Scientist: Let's start with the surface this nanobody covers. The target is a serine protease inhibitor from Moniliophthora roreri, possibly just one domain of it. The covered patch joins an oily strand-and-loop surface, rich in prolines and aromatics, to a charged loop where acidic residues sit beside an arginine. What holds the binder there? The sequences are these.
Target: MPLETGYYFIQNRKKYLGHSDEEPLLPQRVIVLPGGVEAPKWFVEKVDDNLYIIKIDDHPTAKIDDKVFAITVDRGKFDKWHIIDDERGGKNSYVITTEERYNGWVAPEEPEDQILCRPLIVGPSFPPFYPPNETFQFFRVDK
Starting binder: QVQLQESGGGLVQAGGSLRLSCAASGNTSVLVNAGWYRQAPGKEREFVAAIYAGGVTQYADSVKGRFTISRDNAKNTVYLQMNSLKPEDTAVYYCASLLDGYWGQGTQVTVSS

A model of the two together, with the target as the first chain:
């Protein structure tokens, strides 16, 4: 189902996403959090059909090189994302791509490593299968 | 609404060639990650070929070396060149937008012996 504008926890393989602790004005790395850390809330804003701004701590996200950052500079460059249903992955599962669909979010294997933004691979089964490191689960939360 | 339209199917003798085309309606990027699947009578739909963003391709073992998938981004069109066709390639061929989950209605390919 298409996401509504609102607050969410975001997971990959049952681990929450968040950001690194950088100097306040530097871009913050979007990362997979280690276990036991309180999950931050993400604000997901629908701006067109299947097109969204994804924010954490009021900082919108962007691709810089092959990695995902939260942009801390007021009026800094940020990206809009397609958030596409992963129907095979269950109710709350999605793939996240750049507006042009050439790159998408890819979760690293190790905690505290940064979310990458690279061309996605889809498994050759019928129906098509998305690798678990390319799918993200969004859980609606109150403000 | 995005629609995918396959064309280029038909009847061909074994050993022959066909080129299938898939065009997406509208000016969208839905074929950046595109695939071809096929379904023979009485069988389940199976993967044939895929082309991904960055140009990486993937093929089912049964068609490697005979089929070639390609994409023309300017025309928003994906192709499947099918050479050295065999009777077992007879099927309805479907174009798919792999990430967005759009499917065409299919085009029949029949390979006579």
């Amino acid at each position: 189902m298409p996401l509504e504008t609102g607050y969410y926890f975001i997971q990959n393989r049952k681990k929450y996403l968040g950001h690194s602790d950088e100097e306040p004005l530097l871009p913050q790395r979007v990362i997979v959090l280690p276990g036991g850390v309180e999950a931050p809330k993400w604000f997901v804003e629908k701006v067109d059909d299947n097109l969204y701004i994804i924010k954490i701590d009021d900082h919108p996200t962007a691709k810089i090189d092959d990695k995902v950052f939260a942009i801390t500079v007021d009026r800094g460059k940020f990206d809009k994302w397609h958030i596409i249903d992963d129907e095979r992955g269950g109710k709350n599962s999605y793939v996240i791509t750049t507006e042009e669909r050439y790159n998408g979010w890819v979760a690293p294997e190790e905690p505290e490593d940064q979310i990458l933004c690279r061309p996605l691979i889809v498994g050759p089964s019928f129906p098509p299968f998305y690798p678990p490191n390319e799918t993200f689960q969004f859980f609606r939360v109150d403000k | 609404q995005v629609q995918l339209q396959e064309s280029g199917g038909g009847l061909v003798q074994a050993g022959g060639s066909l080129r299938l085309s898939c065009a997406a309606s509208g000016n969208t990027s839905v074929l950046v990650n595109a695939g071809w699947y096929r379904q023979a009578p009485g069988k389940e739909r199976e993967f044939v070929a895929a082309i991904y963003a960055g140009g990486v391709t993937q093929y089912a073992d049964s068609v490697k070396g005979r089929f070639t998938i390609s994409r023309d981004n300017a025309k928003n069109t994906v192709y499947l060149q099918m050479n050295s066709l065999k009777p077992e390639d007879t099927a309805v061929y479907y174009c798919a937008s792999l990430l967005d989950g759009y499917w065409g209605q299919g085009t029949q390919v029949t390979v006579s012996s």

Colleague: Numbering runs straight along each chain, not by an antibody scheme. In the starting model, the binder's CDR3 does two jobs: L98 and L99 lie on the target's oily V122 and Y130, while D100 forms a salt bridge with the target's R101. CDR1 covers the charged loop through S29 and V32. CDR2 reaches target residues Y102, V122 and P124 through Y52, A53 and Q58. Bear in mind that every structure and every verdict here is a prediction model's opinion of the interface, not a lab measurement.

Scientist: Round one pairs N33L in CDR1 with L99F in CDR3. Is that something I'd regret ordering, binding-wise?

Colleague: Probably; predicted binding gets much worse, so the start remains the running best. N33 has only slight contact with the target's R101 and L120, but L99 is well buried against L120, V122 and Y130. The larger F99 may not fit there, though the model finds no reliable pose and the pair can't be separated.

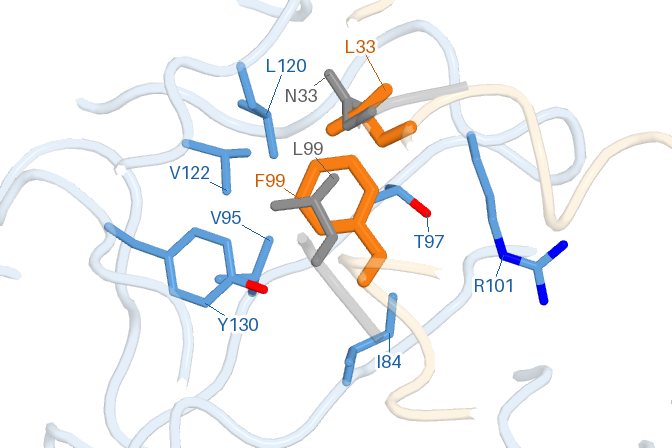
Close-up of N33L and L99F, old side chains gray, new ones orange and target residues blue, including R101, L120, V122 and Y130. Dashes in these pictures mark polar contacts in a single prediction; the text counts only contacts that most of the models share.

Scientist: Next, Q58L in CDR2 with D100L in CDR3. What does the pair do to the binder's affinity for the target?

Colleague: It lowers it a lot, by prediction, and the start stays in place. Q58 rests on the target's P124, and D100 holds the salt bridge to R101. Leucine has no charge to offer that arginine, which is a likely reason, but the double mutation doesn't prove which change does the harm.

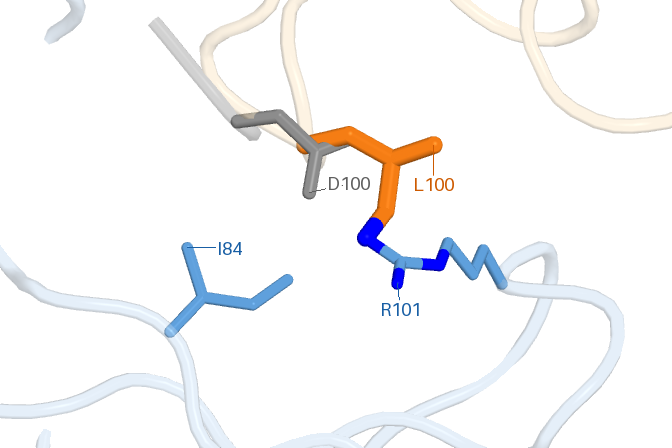
Close-up of D100L, with target residues I84 and R101.

Scientist: Now two CDR3 neighbors, L98Q and D100P. Does that compromise recognition of the target?

Colleague: Yes, predicted recognition is badly compromised, and the start is kept. L98 lies on the target's V122 and pairs through its backbone with Y130; D100 again has its salt bridge. The mutations swap an oily side chain for a polar one and remove a charge. Either could hurt, and no dependable pose emerges to say which.

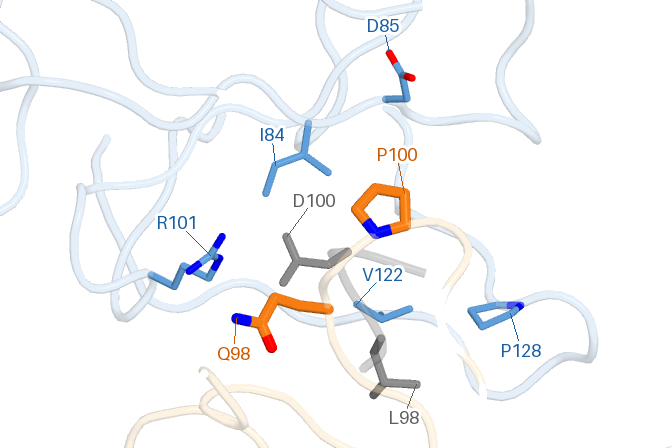
Close-up of L98Q and D100P, laid onto the earlier design's pose, with target residues including R101, V122 and P128.

Scientist: What about V30Q in CDR1 with A53I in CDR2? Would I regret ordering it?

Colleague: Probably; binding is predicted to be much worse, and the start still stands. V30 makes only marginal contact with the target's R101, whereas A53 sits against Y102. Isoleucine is bulkier than alanine and may crowd that spot, but that's a guess: the model gives no trustworthy new contacts.

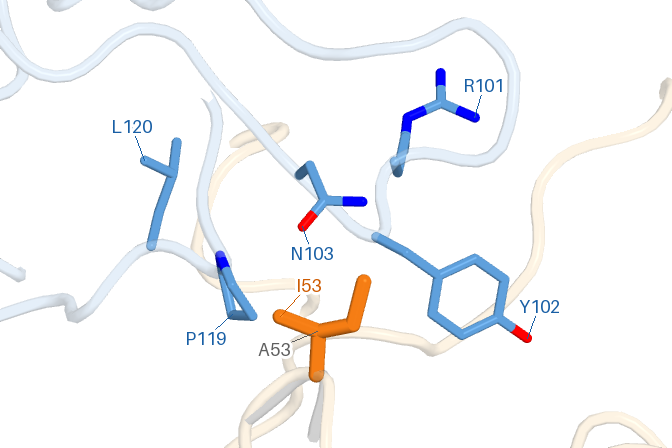
Close-up of A53I, laid onto the earlier design's pose, with target residues including R101, Y102 and P119.

Scientist: Round five is N33Y in CDR1 plus Q58L in CDR2. What happens to affinity?

Colleague: The predictions raise it, so both mutations carry forward into a new running best. Y33 now packs on the target's L120 and V122 and hydrogen-bonds to the backbone of Y102 and L120, where N33 did little. L58 still rests on P124. Some framework contacts with the target's F126 disappear. Tyrosine's mix of ring and hydroxyl probably suits this patch, though the two changes arrive together.

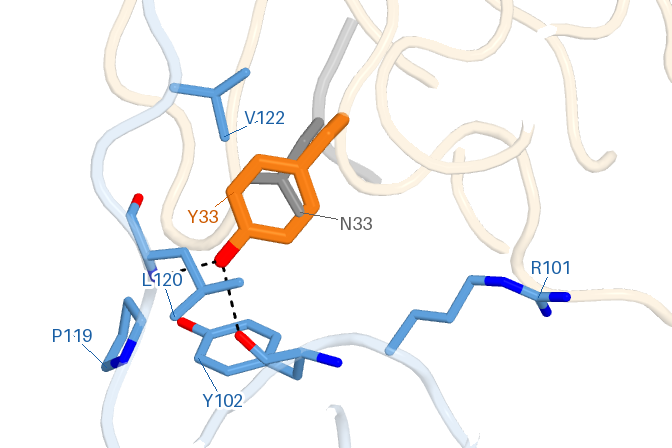
Close-up of N33Y, with target residues R101, Y102, P119, L120 and V122.

Scientist: From that design, S29H and Y33G, both in CDR1. Is recognition compromised?

Colleague: Yes, severely, according to the model; the running best is unchanged. S29 hydrogen-bonds to the target's R101 and to the backbone of E100, and Y33 has the contacts it has just gained. Glycine has no side chain to replace tyrosine's, a plausible cause, but S29H changes at the same time and the pose is unreliable.

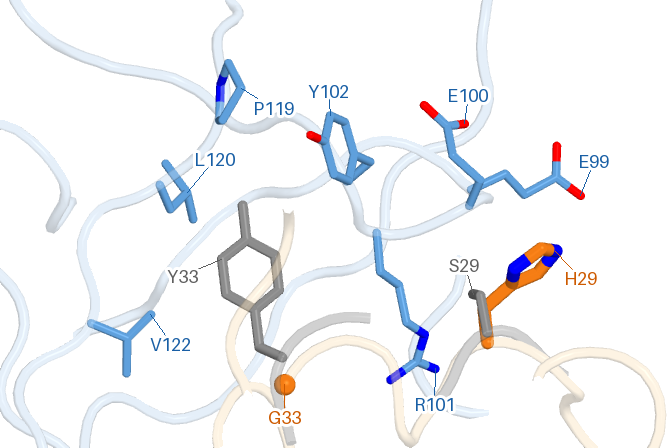
Close-up of S29H and Y33G, with target residues including E100, R101, Y102, L120 and V122.

Scientist: Then take S29H alone. Regret, binding-wise?

Colleague: Probably; predicted binding gets worse, though not drastically, and S29 stays. H29 still packs on the target's E100 but loses both hydrogen bonds and its contact with R101. Serine's small polar side chain seems the better match. This single mutation falls less far than the previous pair, which suggests that losing Y33 adds a cost of its own.

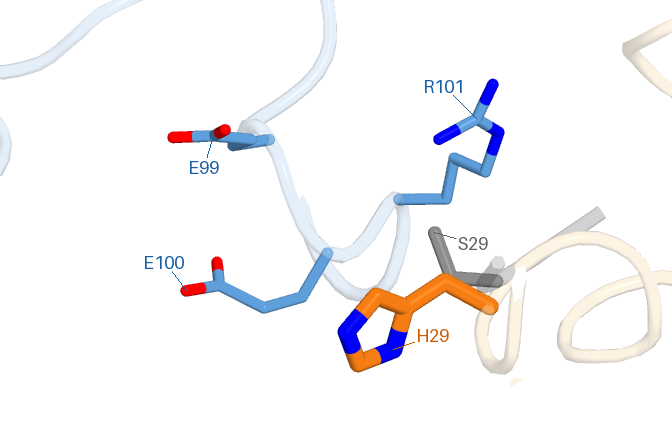
Close-up of S29H, with target residues E99, E100 and R101.

Scientist: Moving to CDR2: Y52R with G54R. What do they do to affinity?

Colleague: They lower it greatly in the predictions, so neither is kept. Y52 packs on the target's V122 and hydrogen-bonds to its backbone, while G54 makes a backbone hydrogen bond to Y102. Two long, charged side chains probably suit this largely oily area poorly, but their effects can't be told apart.

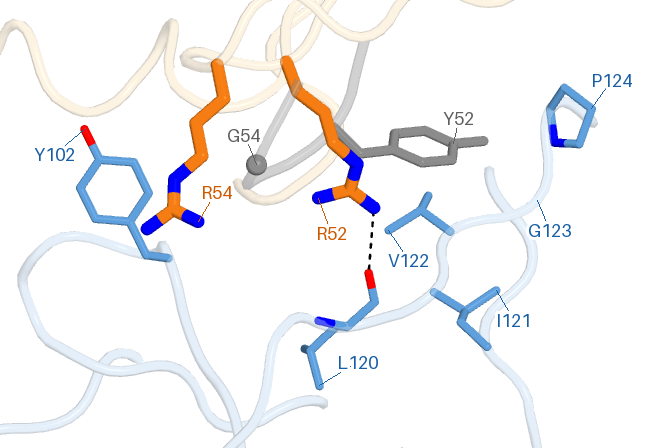
Close-up of Y52R and G54R, with target residues including Y102, V122 and P124.

Scientist: And arginine at two other places, Y33R in CDR1 and L99R in CDR3? Does recognition suffer?

Colleague: Yes, heavily, as modelled, and the running best holds. Y33 covers the target's L120 and V122; L99 now nestles against I84 and Y130. Putting charge among oily residues is the likely problem, although the pair hides how much each contributes.

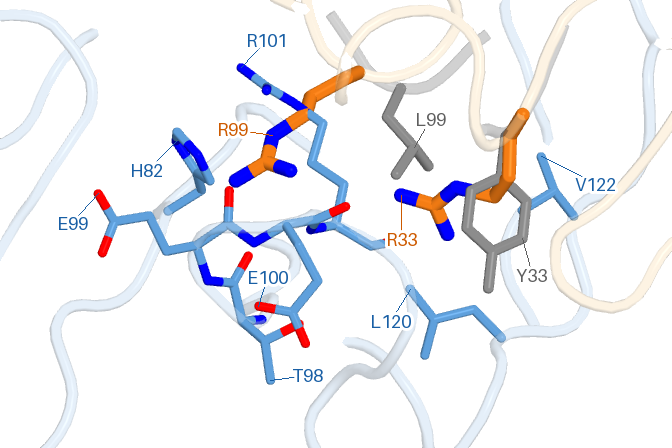
Close-up of Y33R and L99R, laid onto the earlier design's pose, with target residues including R101, L120 and V122.

Scientist: Round ten combines G54P in CDR2 with L98V in CDR3. Something I'd regret?

Colleague: No, predicted binding improves, and both mutations join the running best. P54 gives up glycine's backbone hydrogen bond to the target's Y102 but packs on Y102 and P119. V98 shifts from V122 to P128. Added oily contact at 54 may help; the share owed to each change is unknown.

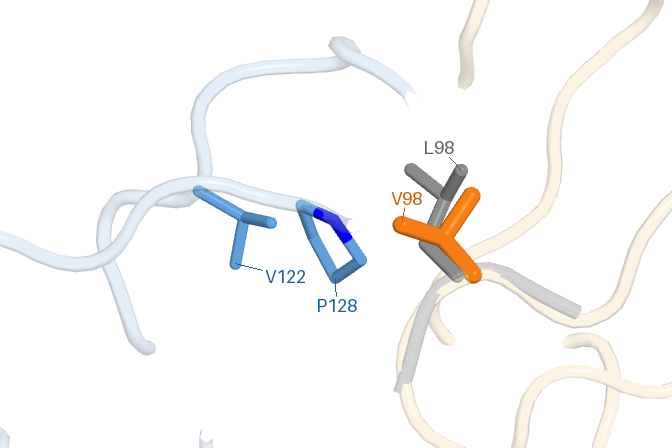
Close-up of L98V, with target residues V122 and P128.

Scientist: D100N in CDR3, on its own. What does it do to affinity?

Colleague: Lowers it sharply, the model expects, so D100 stays. Asparagine is close to aspartate in size and is still polar, but it lacks the negative charge that pairs with the target's R101. With nothing else altered, the charge itself looks important, even though no confident pose shows what replaces it.

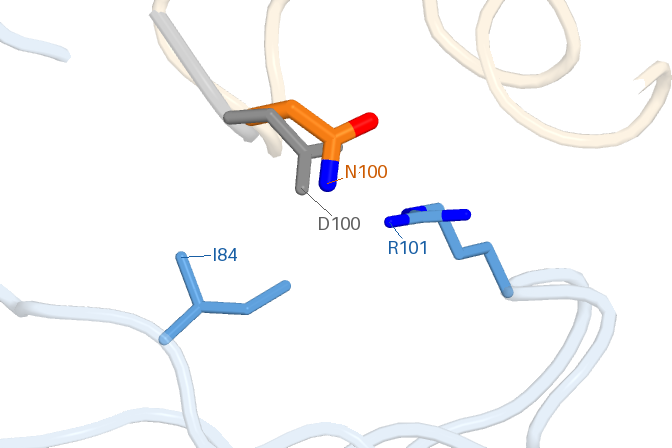
Close-up of D100N, laid onto the earlier design's pose, with target residues I84 and R101.

Scientist: Back in CDR1, N27K plus S29R. Does that compromise recognition?

Colleague: Yes, strongly, by prediction, and the running best doesn't move. Both N27 and S29 hydrogen-bond to the target's R101. Lysine and arginine bring positive charge toward a positive residue, so repulsion is a reasonable inference for the pair, not for either one alone.

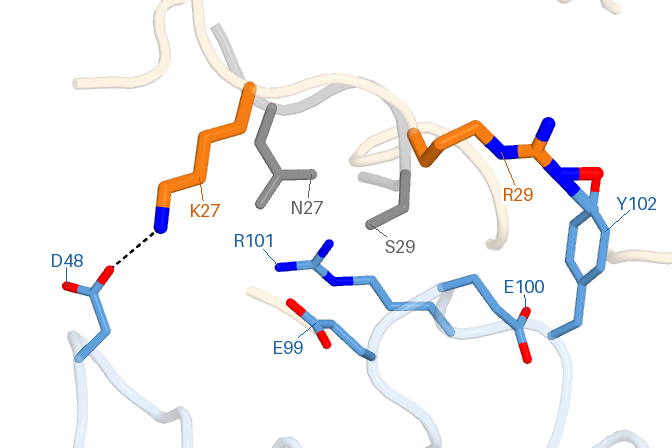
Close-up of N27K and S29R, with target residues including E99, E100, R101 and Y102.

Scientist: P54D in CDR2. Would I regret it?

Colleague: Probably; binding is predicted to be worse, and P54 remains. D54 keeps its contact with the target's P119 but loses the one with Y102. A charged side chain likely gains little from these two neighbors.

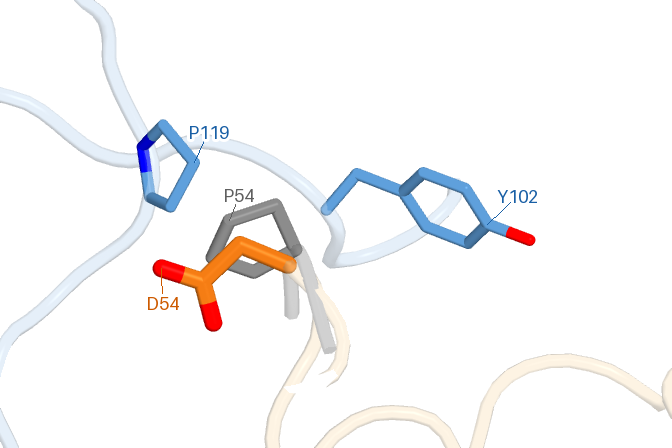
Close-up of P54D, with target residues Y102 and P119.

Scientist: Y52K with P54G, then, both in CDR2. The effect on affinity?

Colleague: Much lower, in the model's view, so neither is adopted. Lysine loses the aromatic ring that lies on the target's V122, and glycine has no side chain to cover Y102 and P119. Both losses could matter, but there is no solid pose to apportion them.

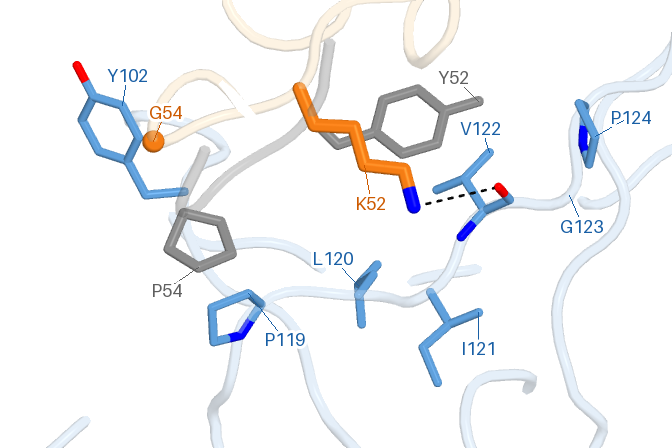
Close-up of Y52K and P54G, with target residues including Y102, P119 and V122.

Scientist: V32T in CDR1 looks mild. Is recognition compromised?

Colleague: Yes, and by a lot, the predictions say, so V32 stays. The contacts don't readily explain it: T32 still packs on the target's R101 and Y102 and even gains a hydrogen bond to the backbone of E100. Nearby, S29 and P54 each lose a packing contact, which seems small for so large a drop.

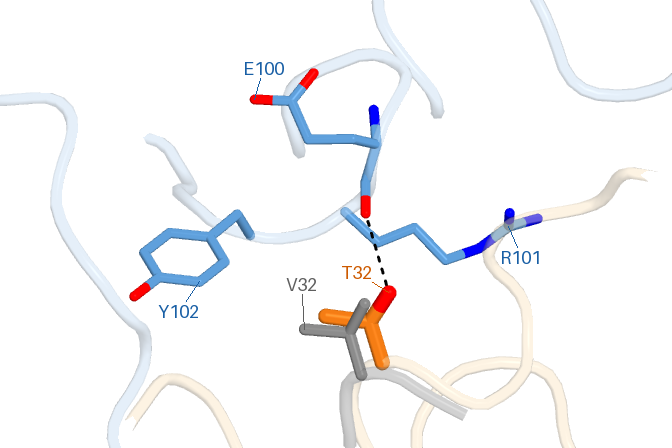
Close-up of V32T, with target residues E100, R101 and Y102.

Scientist: And N27D in CDR1? Regret?

Colleague: No, predicted binding improves, and D27 enters the running best. N27's hydrogen bond to the target's R101 becomes a salt bridge, while S29 keeps its hydrogen bond there but loses some packing. Opposite charges attract, which probably accounts for the gain.

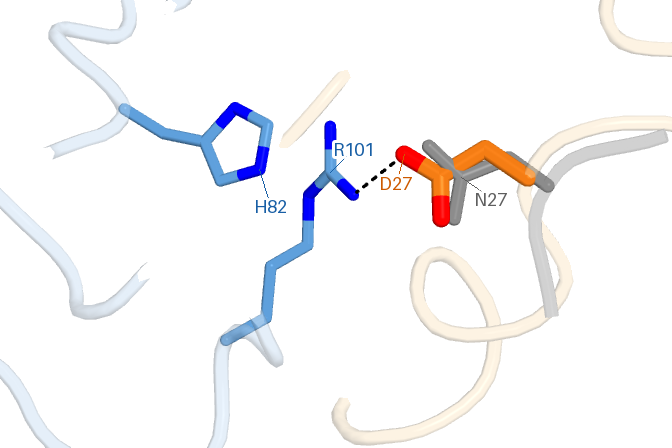
Close-up of N27D, with target residues H82 and R101.

Scientist: So where does the binder end up?

Colleague: This last version is the overall best, ranked far above the start by prediction. It carries N27D, N33Y, G54P, Q58L and L98V.
Final binder: QVQLQESGGGLVQAGGSLRLSCAASGDTSVLVYAGWYRQAPGKEREFVAAIYAPGVTLYADSVKGRFTISRDNAKNTVYLQMNSLKPEDTAVYYCASVLDGYWGQGTQVTVSS

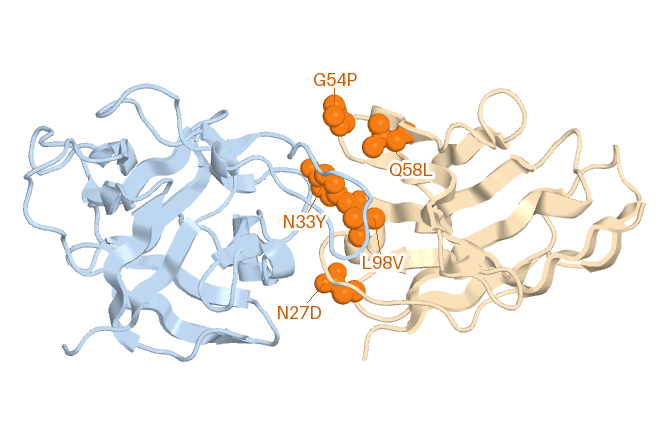
The whole final complex, target pale blue and binder pale orange, with side chains that differ from the start as orange spheres.

Scientist: What does this target want from a binder?

Colleague: The predictions favor negative charge facing the target's R101: D100 is the clearest case, since even asparagine fails there, and D27 adds to it. Keep position 29 small and polar; histidine alone is worse, and arginine fails alongside N27K. Keep valine at 32, though the reason is unclear.

Over the target's L120 and V122, tyrosine at 33 looks best, with leucine, glycine and arginine all failing in pairs. Y52 and L99 also appear to need their aromatic and oily side chains, but every test there was paired too. At 54, proline beats aspartate outright; its edge over glycine is less certain. L58 and V98 arrive in winning pairs, so their own worth is open.

What to avoid is positive charge near R101, charged side chains in the oily patch, and any trade that gives up D100.